User: The target is a DUF4488 domain-containing protein from Thalassotalea, possibly just one domain of it.

Target sequence: MKVNHVILILSLSCISLCGWASNNPFIGTWQLVSGEYVNNKNETITYKSIGIRSQKVIGEKHFSFVTFSQDKFWAAGTGSYQFTNTTYSEKPSMASYPLEGNGVYTFHYEMKNDQWHNSRWHDGKRVEYEIWQKVQ

Starting design, a 73-residue minibinder: MSESKRELVARAREILENNGSDAEVVVEVADELIEAGLLPLPPGFRLGLEDDPSPEKVRERSEYILEVIEELE

Computed backbone of the complex, before any changes:
């Protein structure tokens, strides 16, 4: 009887801790489905029109991505990330391109049916939009 | 590299050599090179030149673009 109470209490504690670990929807491997951005002339450029393919691998604290354009290496980066209920932010620490001094890229995100929708906004206008599919 | 891409690279070099201290010029050249598949940057990258960039930042970005296109020539 005393042993059963101790076991029950420990089981409840483990359940509580396990609930905290399930709140990170980003962990996994993601394949870029589609994307677009707005250039300096206010024209919408699709990722398809420049042949972009990309994969992103996200661990508990870090991200890495590799992007190809028309089957040639285009860009790669790795770094830390943070998220809230509505934002996803990357801080690259190593990349194939020059890093910003601040180096933080923030998106609004939405998760829909194992798809990750990212958008970036400037002056109330959407200037970037991406859809990623989790592939595990 | 196609002849049209070689012409773009030559024009981009001339523009940056003459006007590479102008942030809007640098961004426009970068956009054209990215859209042509010649400047390997993340899509939507604005080179940190969106809002009142320092002259040093503009020069650094202009020199980066010149370095990339020199490798293409």
């Amino acid at each position: 009887m005393k042993v059963n109470h101790v076991i029950l209490i420990l089981s409840l504690s483990c359940i509580s801790l396990c609930g905290w670990a399930s709140n990170n929807p980003f962990i996994g491997t993601w394949q870029l489905v589609s994307g677009e951005y707005v250039n300096n002339k206010n024209e919408t450029i699709t990722y398809k029109s420049i042949g972009i393919r990309s994969q992103k691998v996200i661990g508990e604290k870090h991200f890495s991505f590799v992007t190809f354009s028309q089957d040639k290496f285009w860009a790669a980066g790795t770094g830390s990330y943070q998220f809230t209920n509505t934002t996803y932010s990357e801080k690259p620490s190593m990349a194939s391109y020059p890093l910003e001094g601040n180096g933080v890229y923030t998106f609004h995100y939405e998760m829909k049916n194992d798809q990750w929708h990212n958008s970036r906004w400037h002056d109330g206008k959407r200037v970037e939009y991406e859809i990623w599919q989790k592939v595990q | 590299m196609s002849e049209s891409k070689r012409e773009l690279v030559a024009r981009a070099r001339e523009i940056l050599e003459n006007n590479g201290s102008d942030a809007e010029v640098v961004v426009e050249v970068a956009d054209e090179l990215i859209e042509a598949g010649l400047l390997p940057l993340p899509p939507g990258f604005r080179l940190g030149l969106e809002d009142d960039p320092s002259p040093e930042k503009v020069r650094e970005r202009s020199e980066y673009i010149l370095e990339v296109i020199e490798e293409l020539e």

Where does the binder sit?

Reply: It covers a site made of strands and loops with a short helical stretch. There the target presents aromatic residues (Y37, Y47, W74, Y97), polar ones (N39, N40) and charged ones (K41, E100, R120). The binder faces them with helices 2, 3 and 4 and the connecting loops. All structures and binding changes discussed here are computational predictions, not observations.

User: Each variant is compared with the best design so far, the parent sequence. What does N18R do?

Reply: The replacement is predicted to be harmless, with no real gain either. Position 18 lies in the binder's helix 1, where neither asparagine nor arginine keeps steady contact with the target. The parent sequence is unchanged.

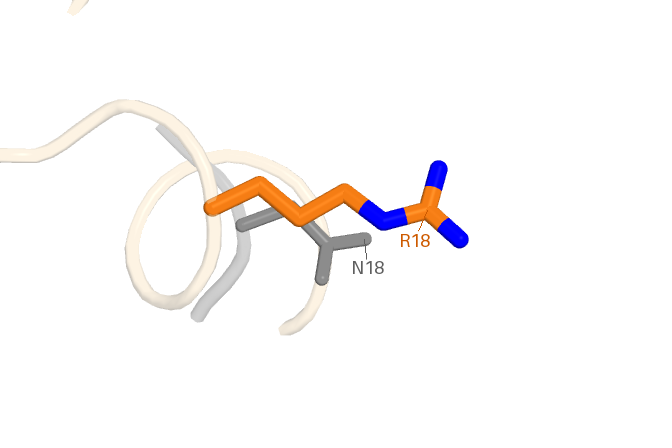
N18R, with no target residue near enough to draw; close-ups show the old side chain in gray, the new in orange and target residues in blue. In every panel, a dashed line is a polar contact in that particular model; some don't hold up in repeat predictions, and the text doesn't count them.

User: What about E28M/E35K/R61F?

Reply: This variant underperforms in silico and is dropped. In helix 2, binder K35 turns a like-charge encounter with target E43 into a salt bridge but loses the hydrogen bond to target N39, while M28 only grazes the target. In helix 4, F61 rests on target P98. Elsewhere, binder E50 loses its salt bridge to target R120. No single replacement can be assigned the blame.

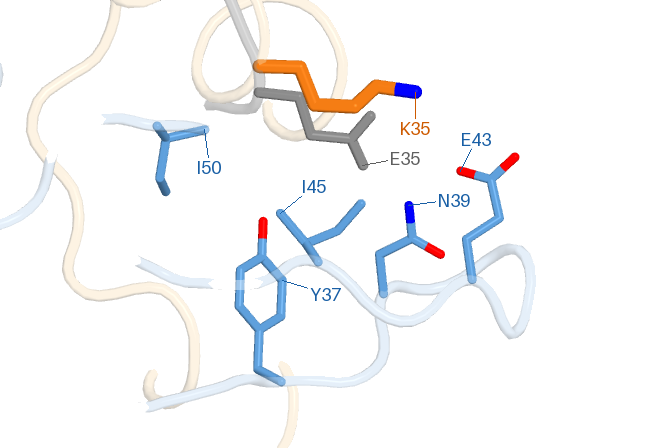
E35K with target Y37, N39, E43, I45 and I50.

User: And V27M/P42V/K57E?

Reply: Predicted binding is much stronger, and this becomes the parent sequence. Binder M27 in helix 2 and V42 in the loop after it keep their predecessors' partners, target N40 and Y97. In helix 4, E57 gives up lysine's salt bridge to target E100 and lies against target G101. The binder also shifts: its E28 hydrogen-bonds to target N40, and its L41 meets target Y37 while losing a backbone hydrogen bond to W74. The gain may come from this reseating, and the credit belongs to the set.

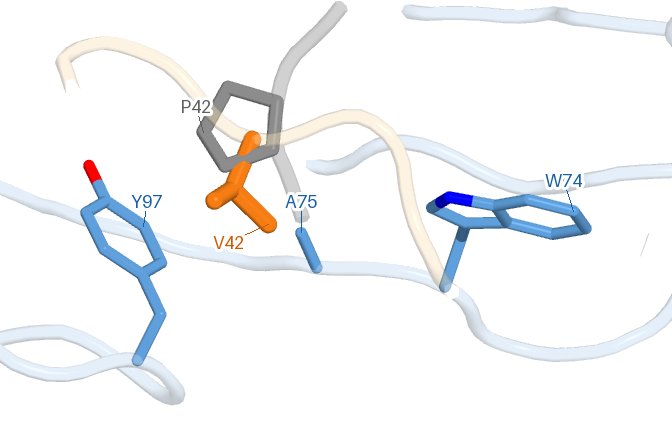
P42V with target W74, A75 and Y97.

User: How does A23P fare?

Reply: It outperforms the parent sequence in silico and is carried forward. Neither residue holds a steady target contact, so the interface offers no explanation. Position 23 is near the start of the binder's helix 2, where proline often fits well and might steady the fold.

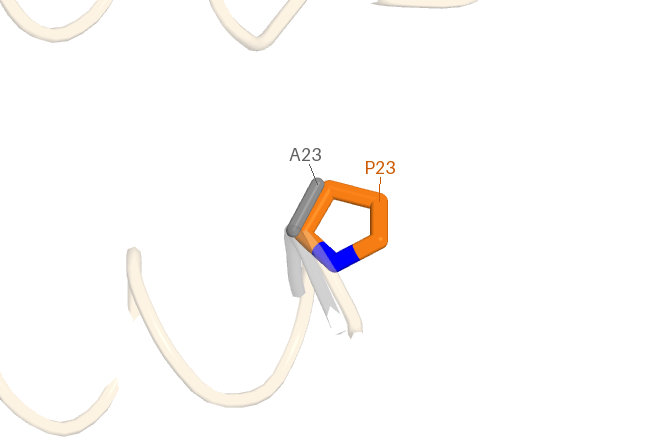
A23P, with no target residue close enough to show.

User: What happens with L39K?

Reply: The modelled interaction gets much weaker, so leucine stays. Binder L39, in the loop after helix 2, offers a backbone hydrogen bond to target W74; lysine leans on that ring instead. Binder P40 then leaves W74, and binder L41 leaves target Y37 and Y47. Leucine may be holding this loop in shape for its neighbours.

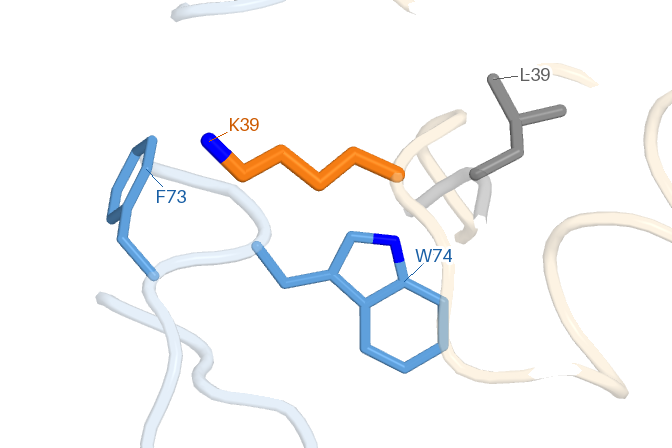
L39K with target F73 and W74.

User: What does L41I change?

Reply: It is predicted to be very damaging and is rejected. Binder L41, in the same loop, nestles against target Y37, Y47 and I52. Isoleucine keeps both tyrosines but touches target I50 in place of I52. The two side chains are equally large and hydrophobic, which suggests that this patch is sensitive to shape, including branching next to the backbone.

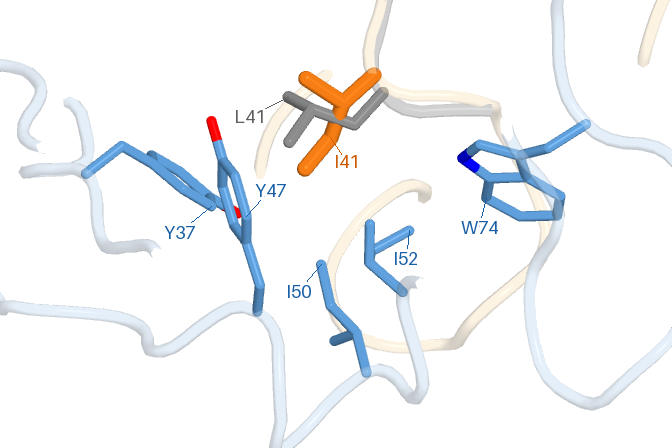
L41I with target Y37, Y47, I50, I52 and W74.

User: How about E50Y?

Reply: Predicted binding is weaker, and glutamate remains. Binder E50, in the loop after helix 3, forms a salt bridge with target R120 and rests on H122. Tyrosine keeps H122 and adds target V127, but carries no charge. The extra surface apparently does not make up for removing an acid here.

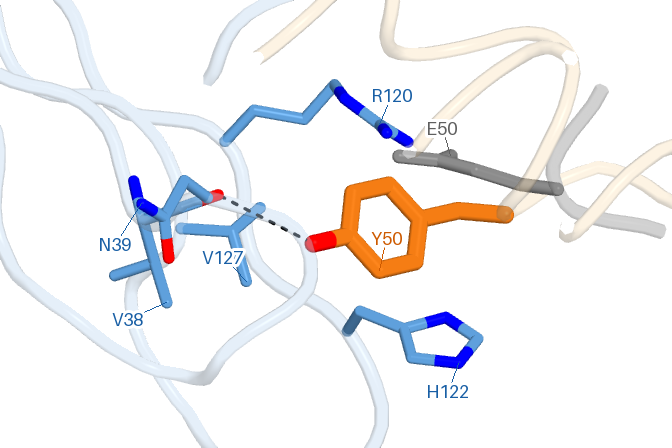
E50Y with target V38, N39, R120, H122 and V127.

User: What is the result of V42A?

Reply: This variant underperforms badly in silico, so valine is retained. Alanine still touches target Y97, but has less hydrophobic surface to lay on the ring. Farther away, binder E24 and E28 lose their hydrogen bonds to target N40. Valine's bulk may help set the angle at which the whole binder sits.

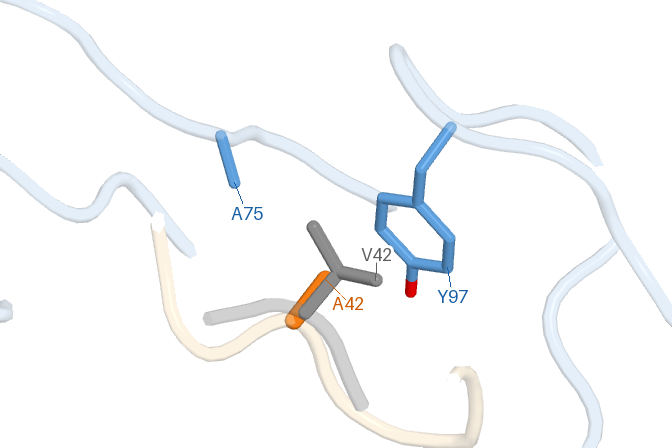
V42A with target A75 and Y97.

User: And L41R/P43T/G44N?

Reply: Together they are predicted to be very harmful and are discarded. Binder R41 loses leucine's contacts with target Y47 and I52, and forms a salt bridge with target E128 while approaching the like-charged R120. In helix 3, T43 merely brushes target Y105, whereas proline sat against F65, Y97 and Y105. Binder N44 gains a backbone hydrogen bond to Y105, and the binder moves. Lost hydrophobic packing is a plausible cause, though the replacements cannot be separated.

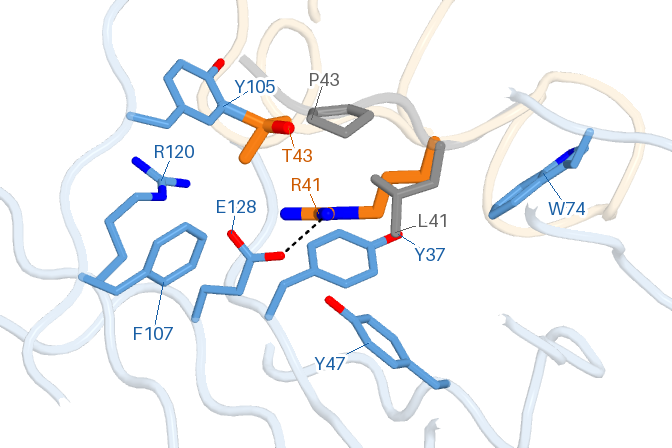
L41R and P43T with target Y37, Y47, W74, Y105, F107, R120 and E128.

User: What does P40S do?

Reply: Predicted binding is far weaker, so proline stays. Both residues touch target W74 from the binder's loop, but with serine, binder L41 slips off target I52. Proline stacks well on aromatic rings and restricts the backbone, and the small, polar serine probably does neither job as well.

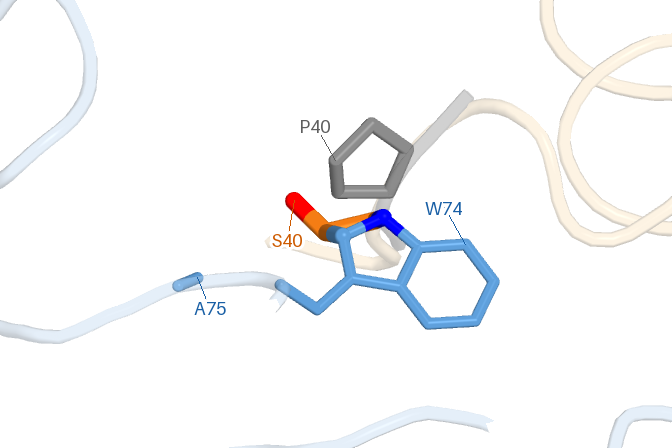
P40S with target W74 and A75.

User: How does E50S compare with the parent sequence?

Reply: The modelled interaction gets much weaker, and the variant is set aside. Serine loses glutamate's contacts with target R120 and H122 and lies against target G103. The binder repositions, with its D51 taking over the salt bridge to R120 while its E24, M27 and E28 lose contacts with target N40. An acid at position 50 may help keep the binder in register.

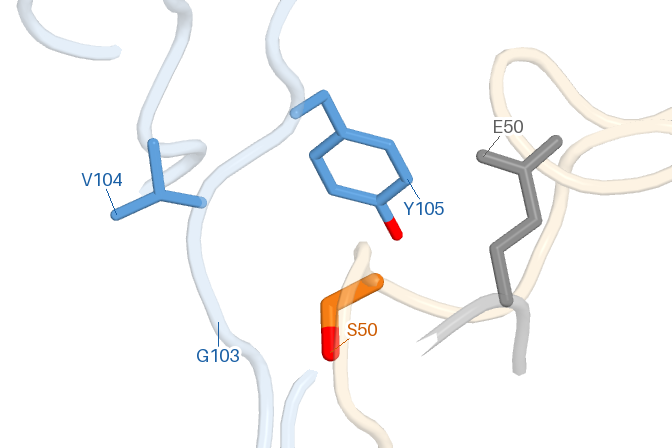
E50S with target G103, V104 and Y105, the old binder laid onto the new pose.

User: What about G44I?

Reply: It is predicted to be advantageous and joins the parent sequence. Glycine in the binder's helix 3 hardly reaches target N102 and Y105, whereas isoleucine settles against target P98 and E100, probably filling unused space. Binder D31 gains a hydrogen bond to target N40 as E24 and E28 lose theirs, and binder R46 gains one to target Y47.

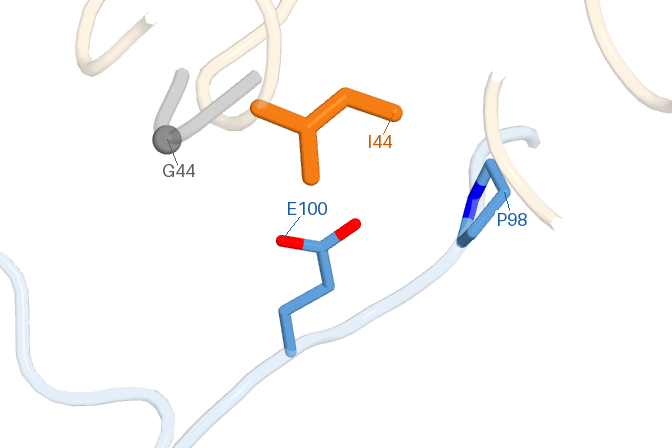
G44I with target P98 and E100, the old binder laid onto the new pose.

User: And L47F?

Reply: The replacement is predicted to be tolerated, without benefit, so leucine is kept. Binder L47 in helix 3 lies on target Y105. Phenylalanine instead meets target V38, N40, H122 and V127, and its backbone hydrogen-bonds to R120. These broader contacts may simply offset what is given up.

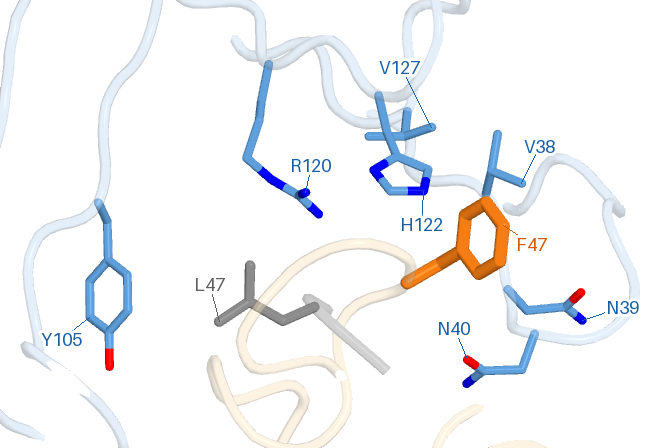
L47F with target V38, N39, N40, Y105, R120, H122 and V127.

User: What happens with R61L?

Reply: It is predicted to be highly damaging and is not adopted. From helix 4, binder R61 lies along target E100 and forms a salt bridge with it; the shorter, uncharged leucine makes no lasting contact. Salt bridges from binder R46 to target E130 and from binder E50 to target R120 also disappear. Arginine's reach and charge seem to anchor this side of the interface.

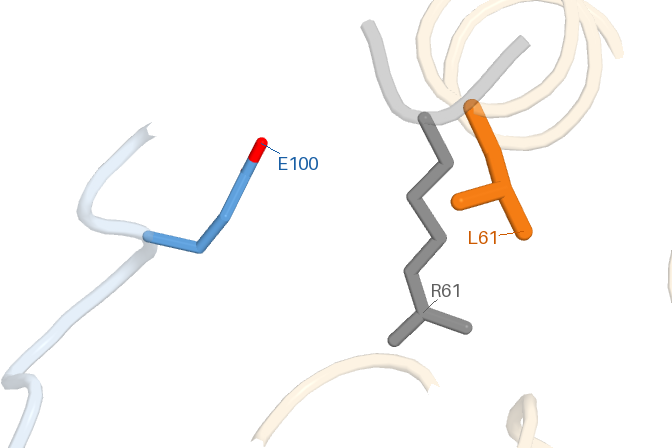
R61L with target E100.

User: How does G37L fare?

Reply: It underperforms severely in silico, and glycine stays. Binder G37, just after helix 2, only skims target W74. With leucine, no bound arrangement is predicted with confidence, so its contacts cannot be interpreted. The turn may need a backbone shape that favors glycine, or may lack room for a side chain.

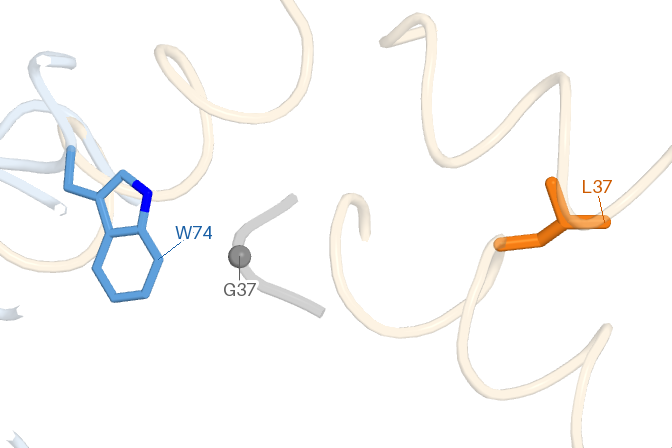
G37L with target W74, the variant laid onto the earlier design's pose.

User: What does E50D do?

Reply: Predicted binding is about the same, and the parent sequence keeps glutamate. Aspartate loses target R120 and H122 and sits near the like-charged target E100. Meanwhile, the backbones of binder F45 and L47 gain hydrogen bonds to target N40 and R120 respectively, which may compensate. The salt bridge itself is therefore dispensable here, although acids fare better at this position than tyrosine or serine.

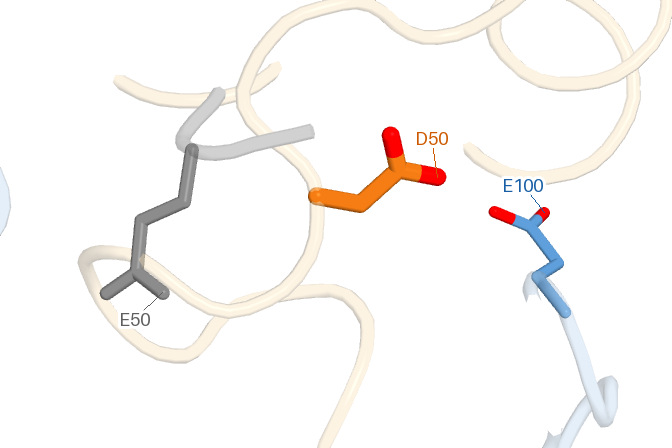
E50D with target E100, the old binder laid onto the new pose.

User: And L39Q?

Reply: The modelled interaction gets far weaker, so this is rejected. In the current parent sequence, binder L39 scarcely touches target W74, and the same holds for glutamine. Yet the binder shifts, its L41 leaving target Y37 and its D31 losing contacts with target N40. As with lysine, this points to an indirect role in supporting the loop.

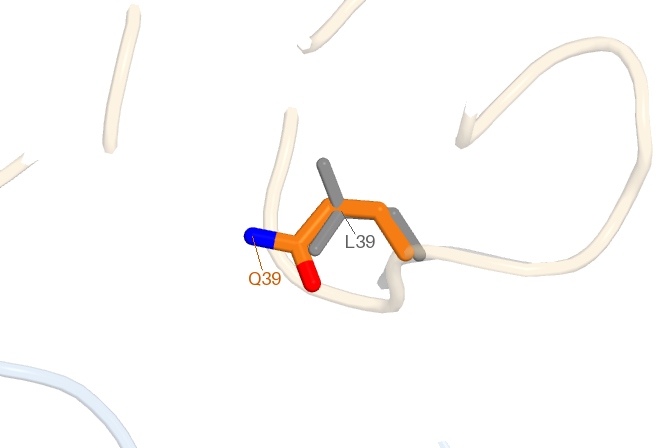
L39Q, with no target residue within drawing distance.

User: What is the effect of D31E?

Reply: The variant underperforms in silico, and aspartate is retained. From the binder's helix 2, both acids sit against target N39 and N40 and hydrogen-bond to N40, including its backbone. With glutamate, however, binder M27 loses target N40 and binder L41 loses target W74. The longer side chain may keep its own bonds by nudging the helix away.

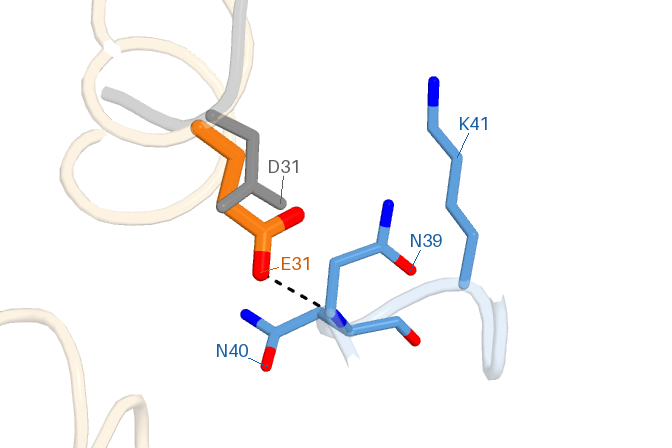
D31E with target N39, N40 and K41.

User: How about L39M?

Reply: Predicted binding is much weaker, so leucine remains. Methionine makes the same glancing contact with target W74, but binder D31 loses contacts with target N40, and binder L41 comes off target I52. Since methionine fares poorly alongside lysine and glutamine, hydrophobicity alone seems insufficient; the loop probably depends on leucine's branched shape.

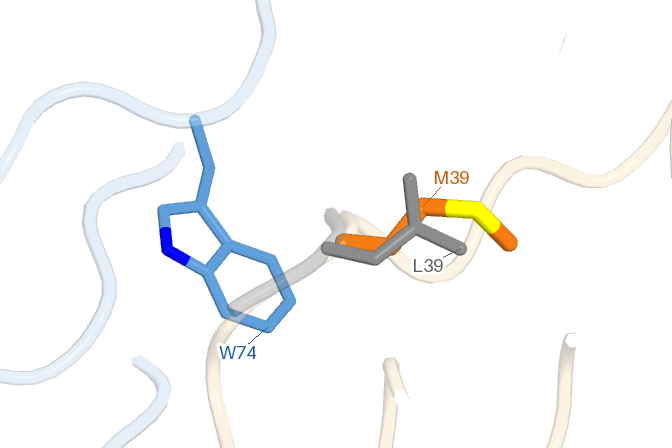
L39M with target W74.

User: Which design is best overall?

Reply: The one carrying A23P/V27M/P42V/G44I/K57E. Its predicted binding is much stronger than the starting design's, and its interface is modelled with confidence.

Final sequence: MSESKRELVARAREILENNGSDPEVVMEVADELIEAGLLPLVPIFRLGLEDDPSPEEVRERSEYILEVIEELE

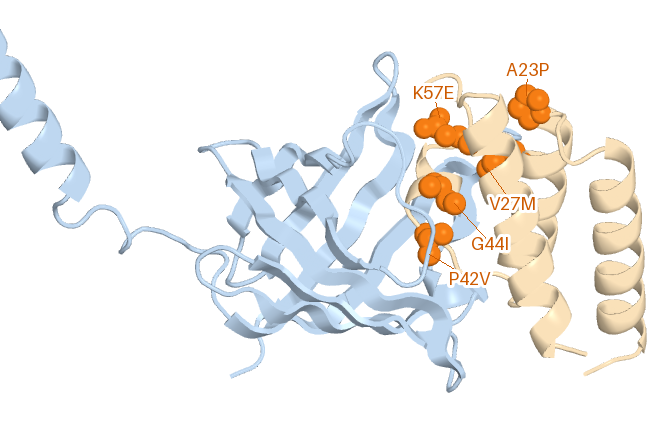
The whole final complex, with the target pale blue, the binder pale orange and side chains that differ from the start as orange spheres.

User: What does this target want from a binder?

Reply: The predictions favor a precisely shaped hydrophobic segment across the target's aromatic residues. Binder P40 rests on target W74, leucine at 41 fits target Y37, Y47 and I52, and valine at 42 covers target Y97. In helix 3, binder P43 meets target Y97 and Y105, isoleucine at 44 reaches target P98 and E100, and position 47 accepts leucine or phenylalanine.

Around that segment, they favor well-placed polar side chains: the short aspartate at binder 31 for target N39 and N40, arginine at 61 for target E100, and an acid at 50. Binder R46 also pairs with target E128 and E130, though no variant tests it. Binder M27 and E57 are supported only as part of a set.

Residues with little or no target contact matter too, with the predictions favoring binder P23, G37 and L39. They argue against shrinking position 42, putting serine at 40, stripping the charge from 50 or 61, and assuming that a similar side chain will do at 31, 39 or 41.